# A nanobody against an actinomycete glyoxalase-family protein

An arginine stands on a helix of the target, a glyoxalase/bleomycin resistance protein/dioxygenase from Actinomycetes. It is the only basic residue in a site made largely of acidic and hydrophobic side chains.

Target sequence: MTGRWPALFSGWRENVVMVTFKINLLVVYTADLDACGEFYGRLGLRFTRERHGSGPEHLAATLADGSVLELYPARSGVPTGRLRLGLTVDPGTTEPPLPPGCHVLQDPDGRTVDLQVGIR

Starting nanobody (VHH): QVQLVESGGGLVQTGGSLRLSCAASGRTSSINAMGWFRQAPGKEREFVSSIRWSSGRPFYANSVKGRFTISRDNAKNTVYLQMNSLKAEDTAVYYCAANTNPYTVLNRISNADYWGQGTQVTVSS

Predicted starting complex, target first:
């Protein structure tokens, strides 16, 4: 349901004090970098291949708010475990296009992705 | 609505090679991916390899990378698994699988919509 902003000041709407920090980086470790790159790429994330110093090759995508999602190979074969990601994309972003609304997907490592299409 | 028929299984010595085939029939236009899973006695069925039909993009389990190659023949709606450098641990029933959801990678049992009957691969010393 849209319109989740509370109206609190002298009624329902208020000036919300924003938290001064934000998530600026999320690193997800995967058992199969290529499969995860394919999955998230079809949702609309534009990955570049990167390597920092002597570290492993990985994939990086910059989100609309400037935060970064990175996919890294799991060195011990133990990917990032249970994680649920909420992502919002504009209509027509996914390939093939998903209709507007909420979609629940699973990535190649079995993590849940809640995909909101065409709202906010 | 999609039928999958595997062939090519058999007995082979360690270090040998074998090629599996899987032909799809029925409403094949809905297929997103085809691939292979395997099940050894007493073990869970596990992912081996898959190929996205639209692009030909292959995916492999880590245990088979560099040894197995998946390919497709679009005209015949057939997927192939070339298995080289076979090891005893590759012994299993190999199942062809297909799915229809284009937002998935066919690398988990839960993402498979159709299954073949399976073909036995036995690797002996």
């Amino acid at each position: 349901m849209t319109g989740r902003w509370p109206a609190l000041f002298s009624g329902w709407r208020e000036n919300v004090v924003m938290v001064t920090f934000k998530i600026n980086l999320l690193v997800v470790y995967t058992a199969d970098l290529d499969a995860c790159g394919e999955f998230y790429g079809r949702l609309g994330l534009r990955f570049t291949r990167e390597r920092h110093g002597s570290g492993p090759e990985h994939l990086a995508a910059t989100l609309a708010d400037g935060s970064v999602l990175e996919l890294y190979p799991a060195r011990s074969g133990v990917p990032t475990g249970r994680l649920r990601l909420g992502l919002t994309v504009d209509p027509g972003t996914t390939e093939p296009p998903l209709p507007p609304g909420c979609h629940v997907l699973q990535d190649p490592d079995g993590r849940t992705v809640d995909l909101q299409v065409g709202i906010r | 609505q999609v039928q999958l028929v595997e062939s090519g299984g058999g007995l082979v010595q360690t270090g040998g090679s074998l090629r599996l085939s899987c032909a799809a029939s029925g409403r094949t236009s809905s297929i997103n991916a085809m691939g292979w899973f395997r099940q050894a006695p007493g073990k869970e069925r596990e992912f081996v390899s898959s190929i996205r039909w639209s692009s030909g993009r292959p995916f492999y389990a880590n245990s088979v990378k560099g040894r197995f190659t998946i390919s497709r023949d679009n005209a015949k709606n057939t997927v192939y698994l070339q298995m080289n450098s076979l090891k005893a641990e590759d012994t299993a029933v190999y199942y062809c699988a297909a799915n229809t959801n284009p937002y998935t990678v066919l690398n988990r049992i839960s993402n498979a919509d159709y299954w073949g009957q399976g073909t036995q691969v036995t690797v002996s010393s």

Every structure and binding verdict here comes from computation, not experiment. Residues are numbered sequentially along each chain, not by an antibody scheme. Mutations always belong to the binder and are made on the parent, the best design so far.

## Trial 1: R52→M + N107→H

In CDR2, R52 forms a salt bridge with target E38 and lies against the like-charged R42. In CDR3, N107 hydrogen-bonds to the backbone of target P108. Think of this pair as a predicted downgrade to binding. No reliable pose emerges to explain it, and the parent stays.

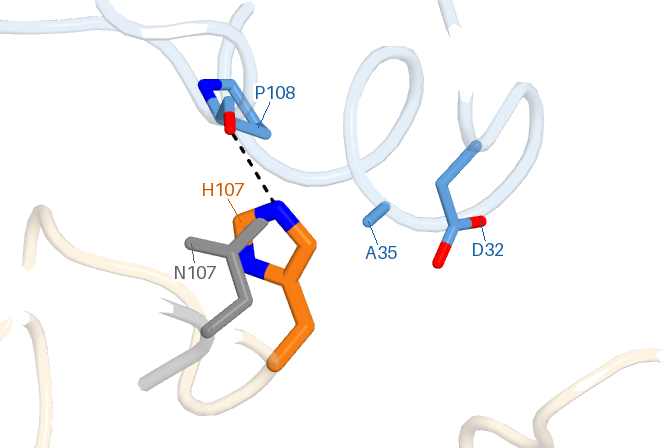
N107→H near target D32, A35 and P108, with the old side chain gray, the new one orange and target residues blue. The close-ups each come from a single predicted structure, whose polar contacts are dashed; the description keeps to bonds found in a majority of the models.

## Trial 2: Y103→V + V105→F

In CDR3, Y103 rests on target P96 and L98 and hydrogen-bonds to the P96 and P97 backbone; V105 touches target A35, E38 and P108. Should both mutations be made, recognition is expected to deteriorate sharply. The pose is uncertain, but valine may fill too little space, or phenylalanine too much.

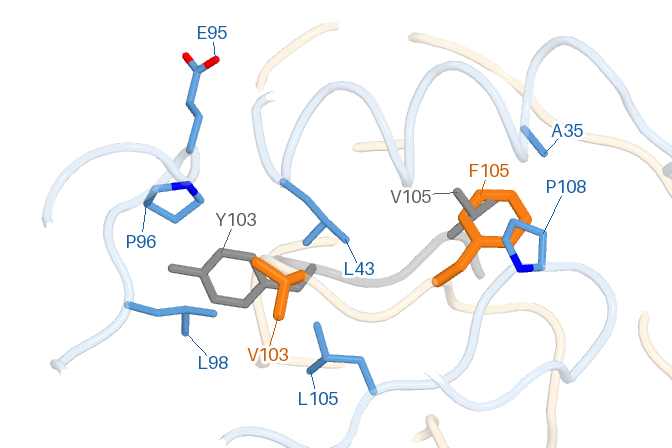
Y103→V + V105→F near target A35, P96, L98 and P108.

## Trial 3: P102→V + Y103→H

CDR3 neighbours P102 and Y103 both lean on target P96. Their replacement brings a probable impairment of binding. The model cannot place this variant confidently; lost proline rigidity or a more polar ring could be responsible.

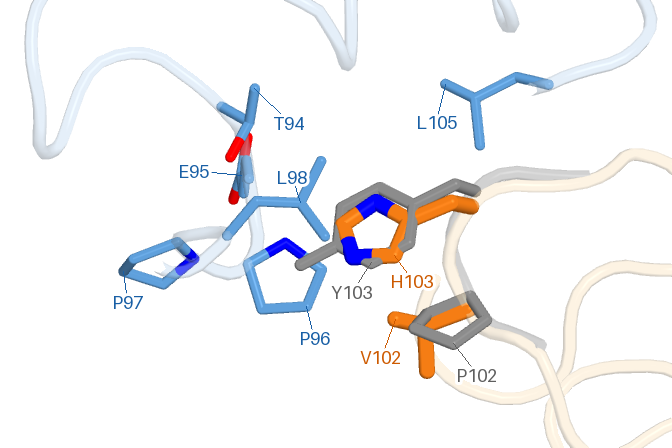
P102→V + Y103→H laid onto the parent's pose, near target P96, P97 and L98.

## Trial 4: Y103→L

Leucine removes the hydroxyl that Y103 offers the target backbone. Think of it as a neutral mutation for predicted binding; it is not carried forward. L103 still contacts target P96 and L98, suggesting that hydrophobic packing can suffice without the hydrogen bonds.

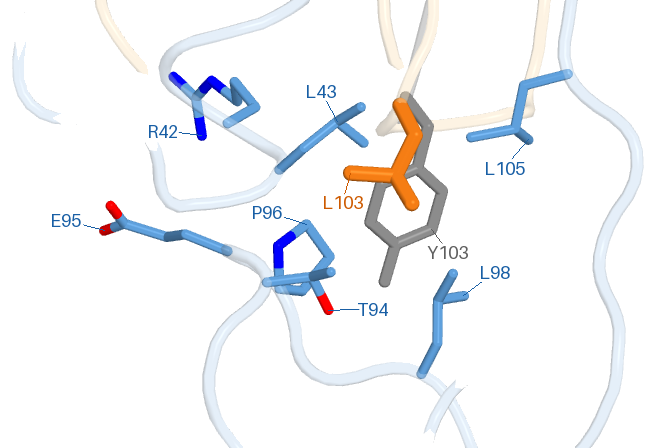
Y103→L near target L43, P96 and L98.

## Trial 5: Y103→T

A small polar side chain replaces the ring lying on target P96 and L98. With this mutation, modelled recognition deteriorates greatly, and no dependable pose remains. Comparison with leucine suggests that this position needs more nonpolar bulk than threonine supplies.

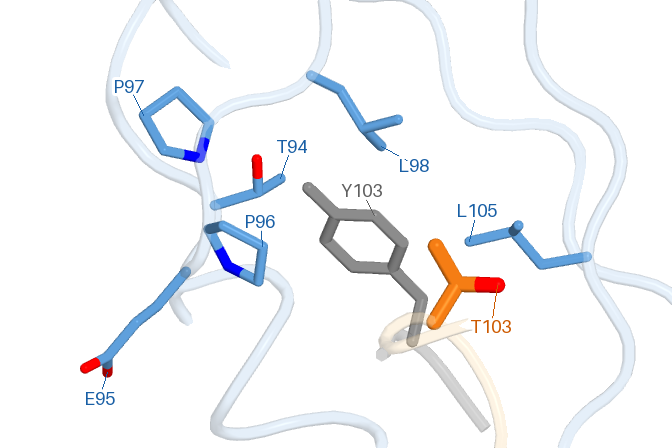
Y103→T laid onto the parent's pose, near target P96, P97 and L98.

## Trial 6: R52→F + P102→V + Y103→V

R52 meets target E38 and R42, while P102 and Y103 share target P96. The effect on the target interaction: probable severe impairment. The pose is unresolved and the causes are inseparable, though both variants carrying V103 fare very poorly.

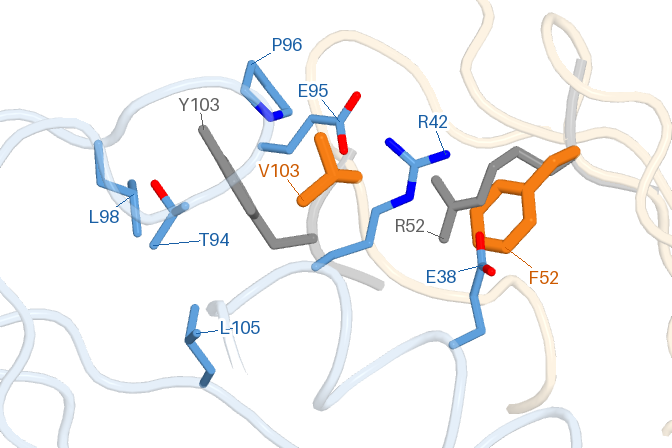
R52→F and Y103→V laid onto the parent's pose, near target E38, R42, P96 and L98.

## Trial 7: R108→F

Binder R108, in CDR3, lies against target G110. Think of phenylalanine here as a large predicted downgrade. There is no trustworthy pose, but a flexible cation plausibly suits the target's nearby D107 and D109 better than a nonpolar ring does.

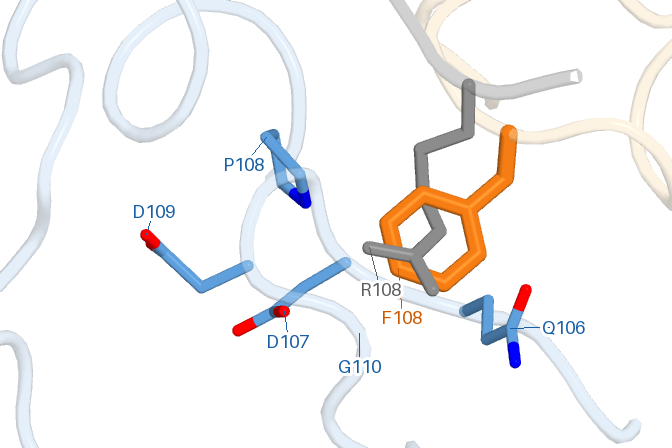
R108→F beside target Q106 through G110.

## Trial 8: F59→Y + Y103→F + N107→R

F59, in CDR2, covers target D34, A35 and E38; Y103 and N107 both hydrogen-bond to the target backbone. Should all three change, recognition is predicted to fall steeply. The pose is uncertain. Since leucine is tolerated at 103, losing that hydroxyl alone seems an unlikely cause.

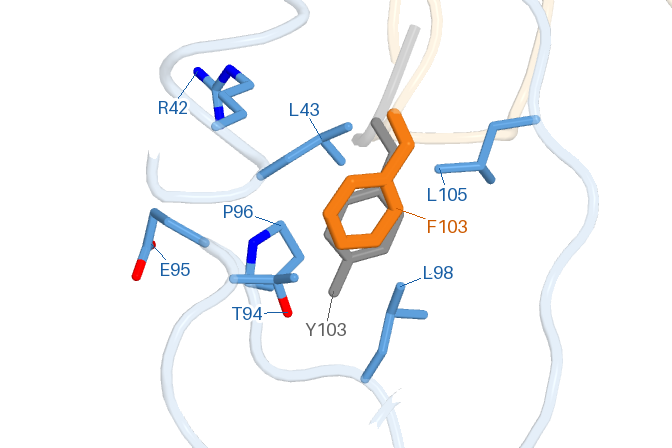
Y103→F near target L43, P96 and L98.

## Trial 9: F59→Y + Y103→W + R108→Y

F59 rests on the target helix, Y103 on target P96 and L98, and R108 on target G110. This aromatic trio on the target: probable impairment. No reliable contacts are available to explain the loss.

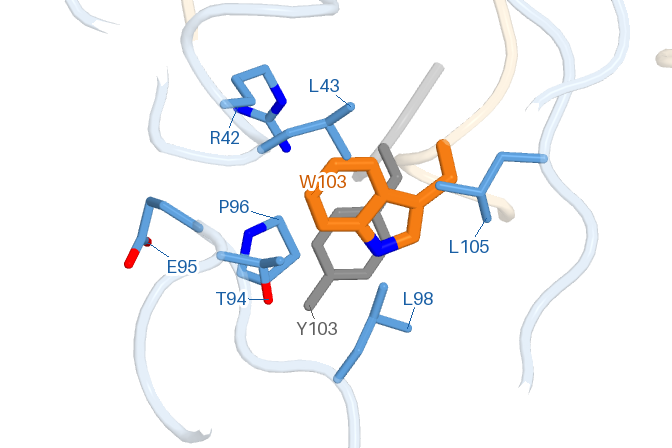
Y103→W near target R42, P96 and L98.

## Trial 10: R52→E + S54→W + V105→R

R52 pairs with target E38, S54 in CDR2 grazes target R42, and V105 sits between the target's helix and P108. Think of this set as a major downgrade to computed binding. Without a settled pose, charge repulsion, crowding and burial of a charge all remain possible causes.

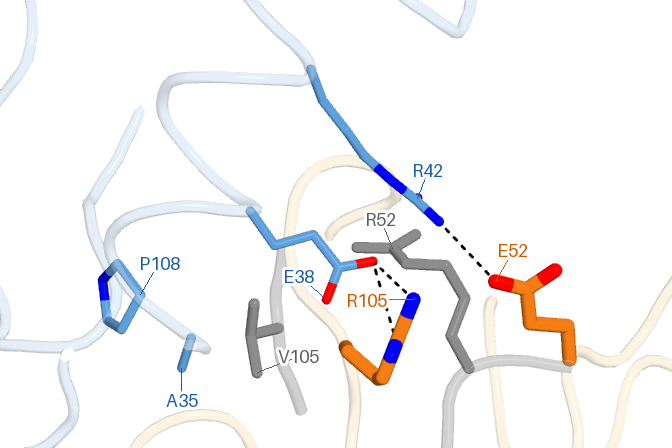
R52→E and V105→R near target A35, E38, R42 and P108.

## Trial 11: F59→I + Y103→D

The two rings contact the target's helix and its P96 loop, respectively. Should both be replaced, recognition is expected to deteriorate severely. Placement is unreliable, but aspartate would probably be costly to desolvate against proline and leucine.

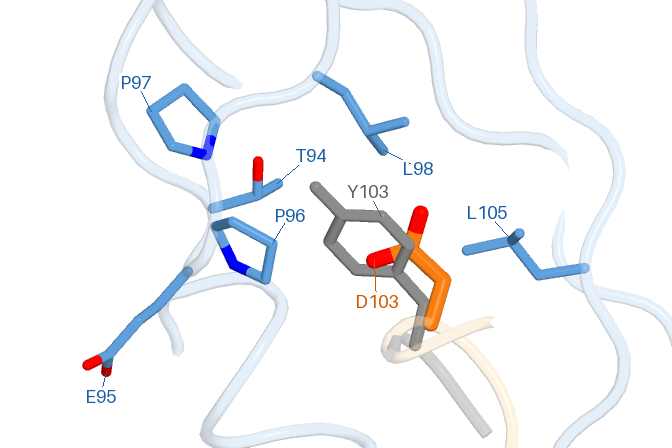
Y103→D laid onto the parent's pose, near target E95, P96 and L98.

## Trial 12: P102→I

P102 nestles against target P96. Isoleucine in its place: probable impairment. No convincing pose results. Because isoleucine is also nonpolar, the loss may reflect proline's compact shape or its restraint of CDR3.

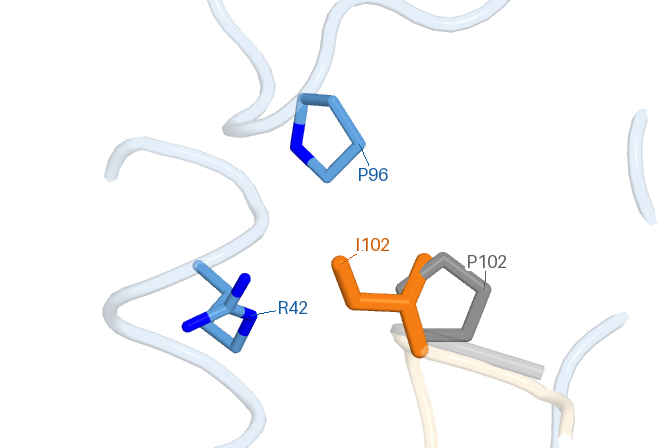
P102→I near target R42 and P96.

## Trial 13: R57→H

The parent is still the starting design, whose CDR2 residue R57 forms a salt bridge with target E38. Think of histidine as a predicted upgrade, and this variant as the new parent. H57 touches and hydrogen-bonds to target D34, while binder V105 loses contact with target A35 and E38. A compact polar contact may be worth more here than a salt bridge from a long, flexible side chain.

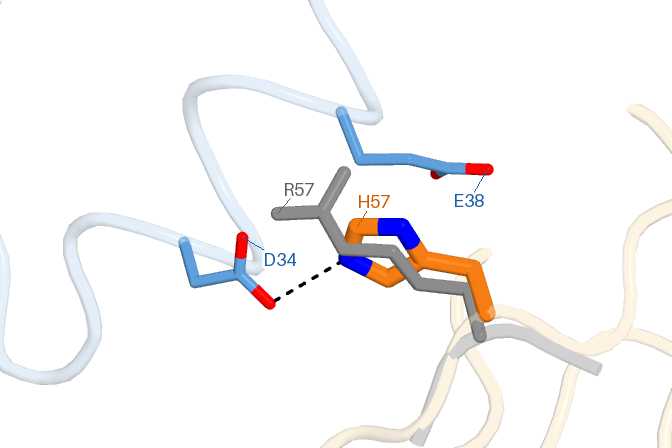
R57→H near target D34 and E38.

## Trial 14: P102→D + Y103→Q + R108→Q

P102 and Y103 lie on the target's P96 loop, and R108 now only brushes target Q106, D107, P108 and G110. With these mutations, predicted recognition deteriorates greatly. The pose is undetermined; polar groups at 102 and 103 probably match their nonpolar partners poorly.

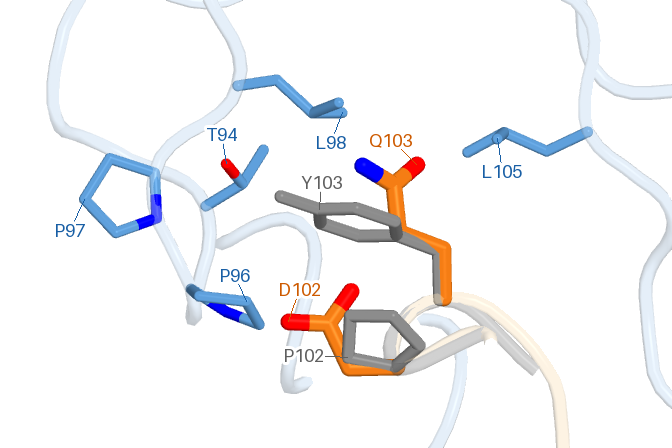
P102→D and Y103→Q laid onto the parent's pose, near target P96, P97 and L98.

## Trial 15: S54→D + Y103→I + N107→H

S54 scarcely reaches target R42, while Y103 and N107 hydrogen-bond to separate target loops. This combination on the target: probable improvement, and it becomes the parent.

D54 forms a salt bridge with target R42. I103 gives up the backbone bonds and packs against target F39, R42, L98 and L105. H107 keeps the bond to target P108 and adds one to D32. Elsewhere, binder V105 gains target F39 and binder R108 settles against target D109 and G110, while binder R52 and N62 lose their links to target E38 and A31, respectively. Charge pairing, hydrophobic fit and the added hydrogen bond may each help, but their shares cannot be separated.

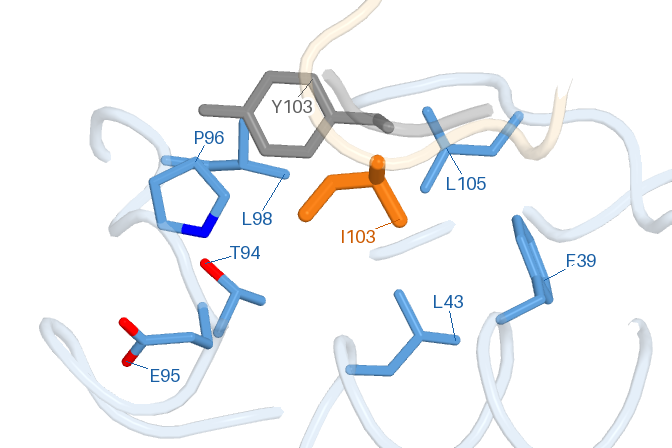
Y103→I near target F39, L43, L98 and L105.

## Trial 16: P102→V + V105→F + R108→Y

P102 touches target P96, V105 meets target F39 and P108, and R108 hydrogen-bonds to the backbone of target D109. Think of these mutations as a steep predicted downgrade. No firm pose is found, although the result echoes the losses from single mutations at 102 and 108.

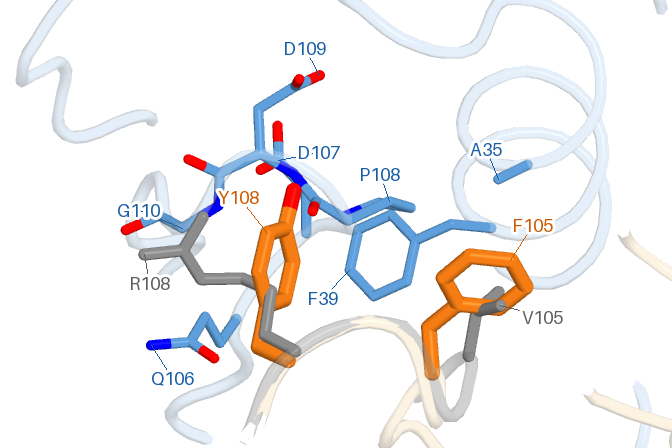
V105→F and R108→Y laid onto the parent's pose, near target F39, P108 and D109.

## Trial 17: R52→M + N111→D

R52, now without its salt bridge, still lies against target R42; N111, in CDR3, hydrogen-bonds to target Q106. Should both mutations be made, recognition is predicted to improve, so both are carried forward.

M52 keeps the contact with target R42, and D111 has no steady partner. Binder P102 gains target L98, and I103 gains target L43 and T94, while binder R108 and S110 lose hydrogen bonds to the target. Relief of repulsion between the arginines is a plausible reason, though methionine is not tested alone.

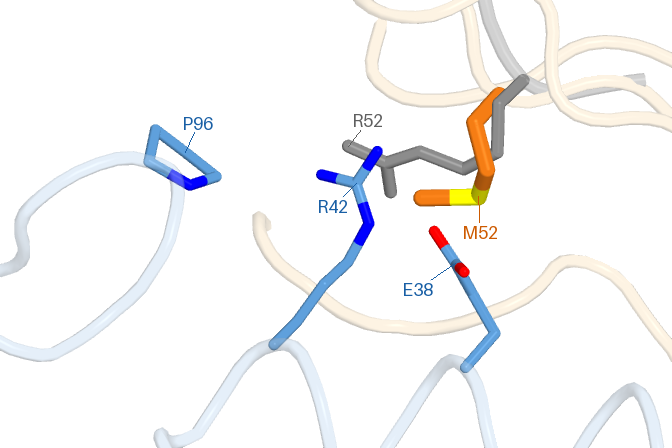
R52→M near target E38, R42 and P96.

## Trial 18: I103→Y + H107→N

I103 sits among target F39, L43, T94 and L98, and H107 links target D32 and P108. Restoring the starting residues: probable large impairment, so the parent stays. Y103 hydrogen-bonds to target T94 and the P96 backbone, but neither it nor binder V105 reaches target F39. N107 retains only target P108. The new hydrogen bonds apparently cannot repay the loss of the F39 and D32 contacts.

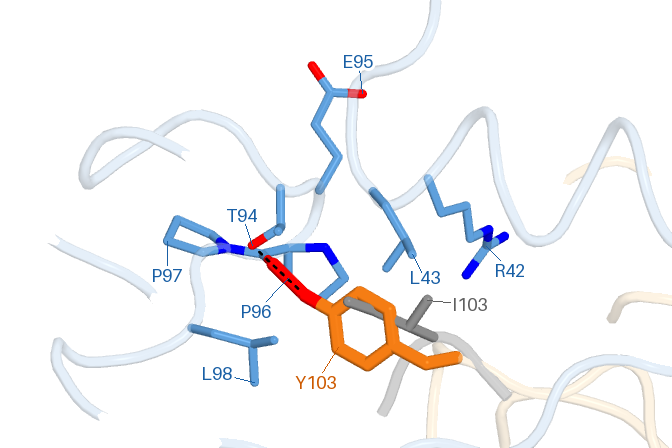
I103→Y near target L43, T94, P96 and L98.

## What the target wants

The best design comes from trial 17 and carries R52→M + S54→D + R57→H + Y103→I + N107→H + N111→D. It is predicted to bind far better than the start, with moderate confidence in the modelled interface.

Final sequence: QVQLVESGGGLVQTGGSLRLSCAASGRTSSINAMGWFRQAPGKEREFVSSIMWDSGHPFYANSVKGRFTISRDNAKNTVYLQMNSLKAEDTAVYYCAANTNPITVLHRISDADYWGQGTQVTVSS

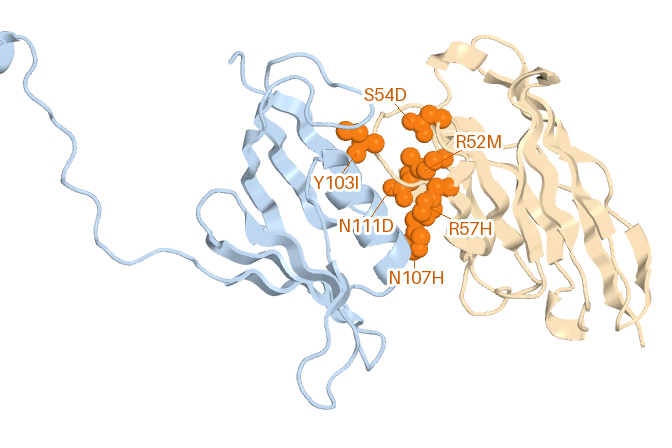
The final complex, with the target pale blue, the binder pale orange and side chains that differ from the start as orange spheres.

In CDR2, the predictions favor surrounding target R42 with neutral M52, acidic D54 and hydrogen-bonding S55. The rings of H57 and F59 lie along the target helix, both touching E38 in the final model. Only H57 is shown to help on its own; the other gains come in groups.

In CDR3, they favor proline at 102, a sizeable aliphatic residue at 103 against target F39, L43 and L98, and compact valine at 105. Histidine at 107 spans target D32 and P108, and arginine at 108 follows the target loop around D109. They disfavor small or polar residues at 103, replacing the proline, an aromatic ring at 108 and, judging only from combined mutations, bulky residues at 105.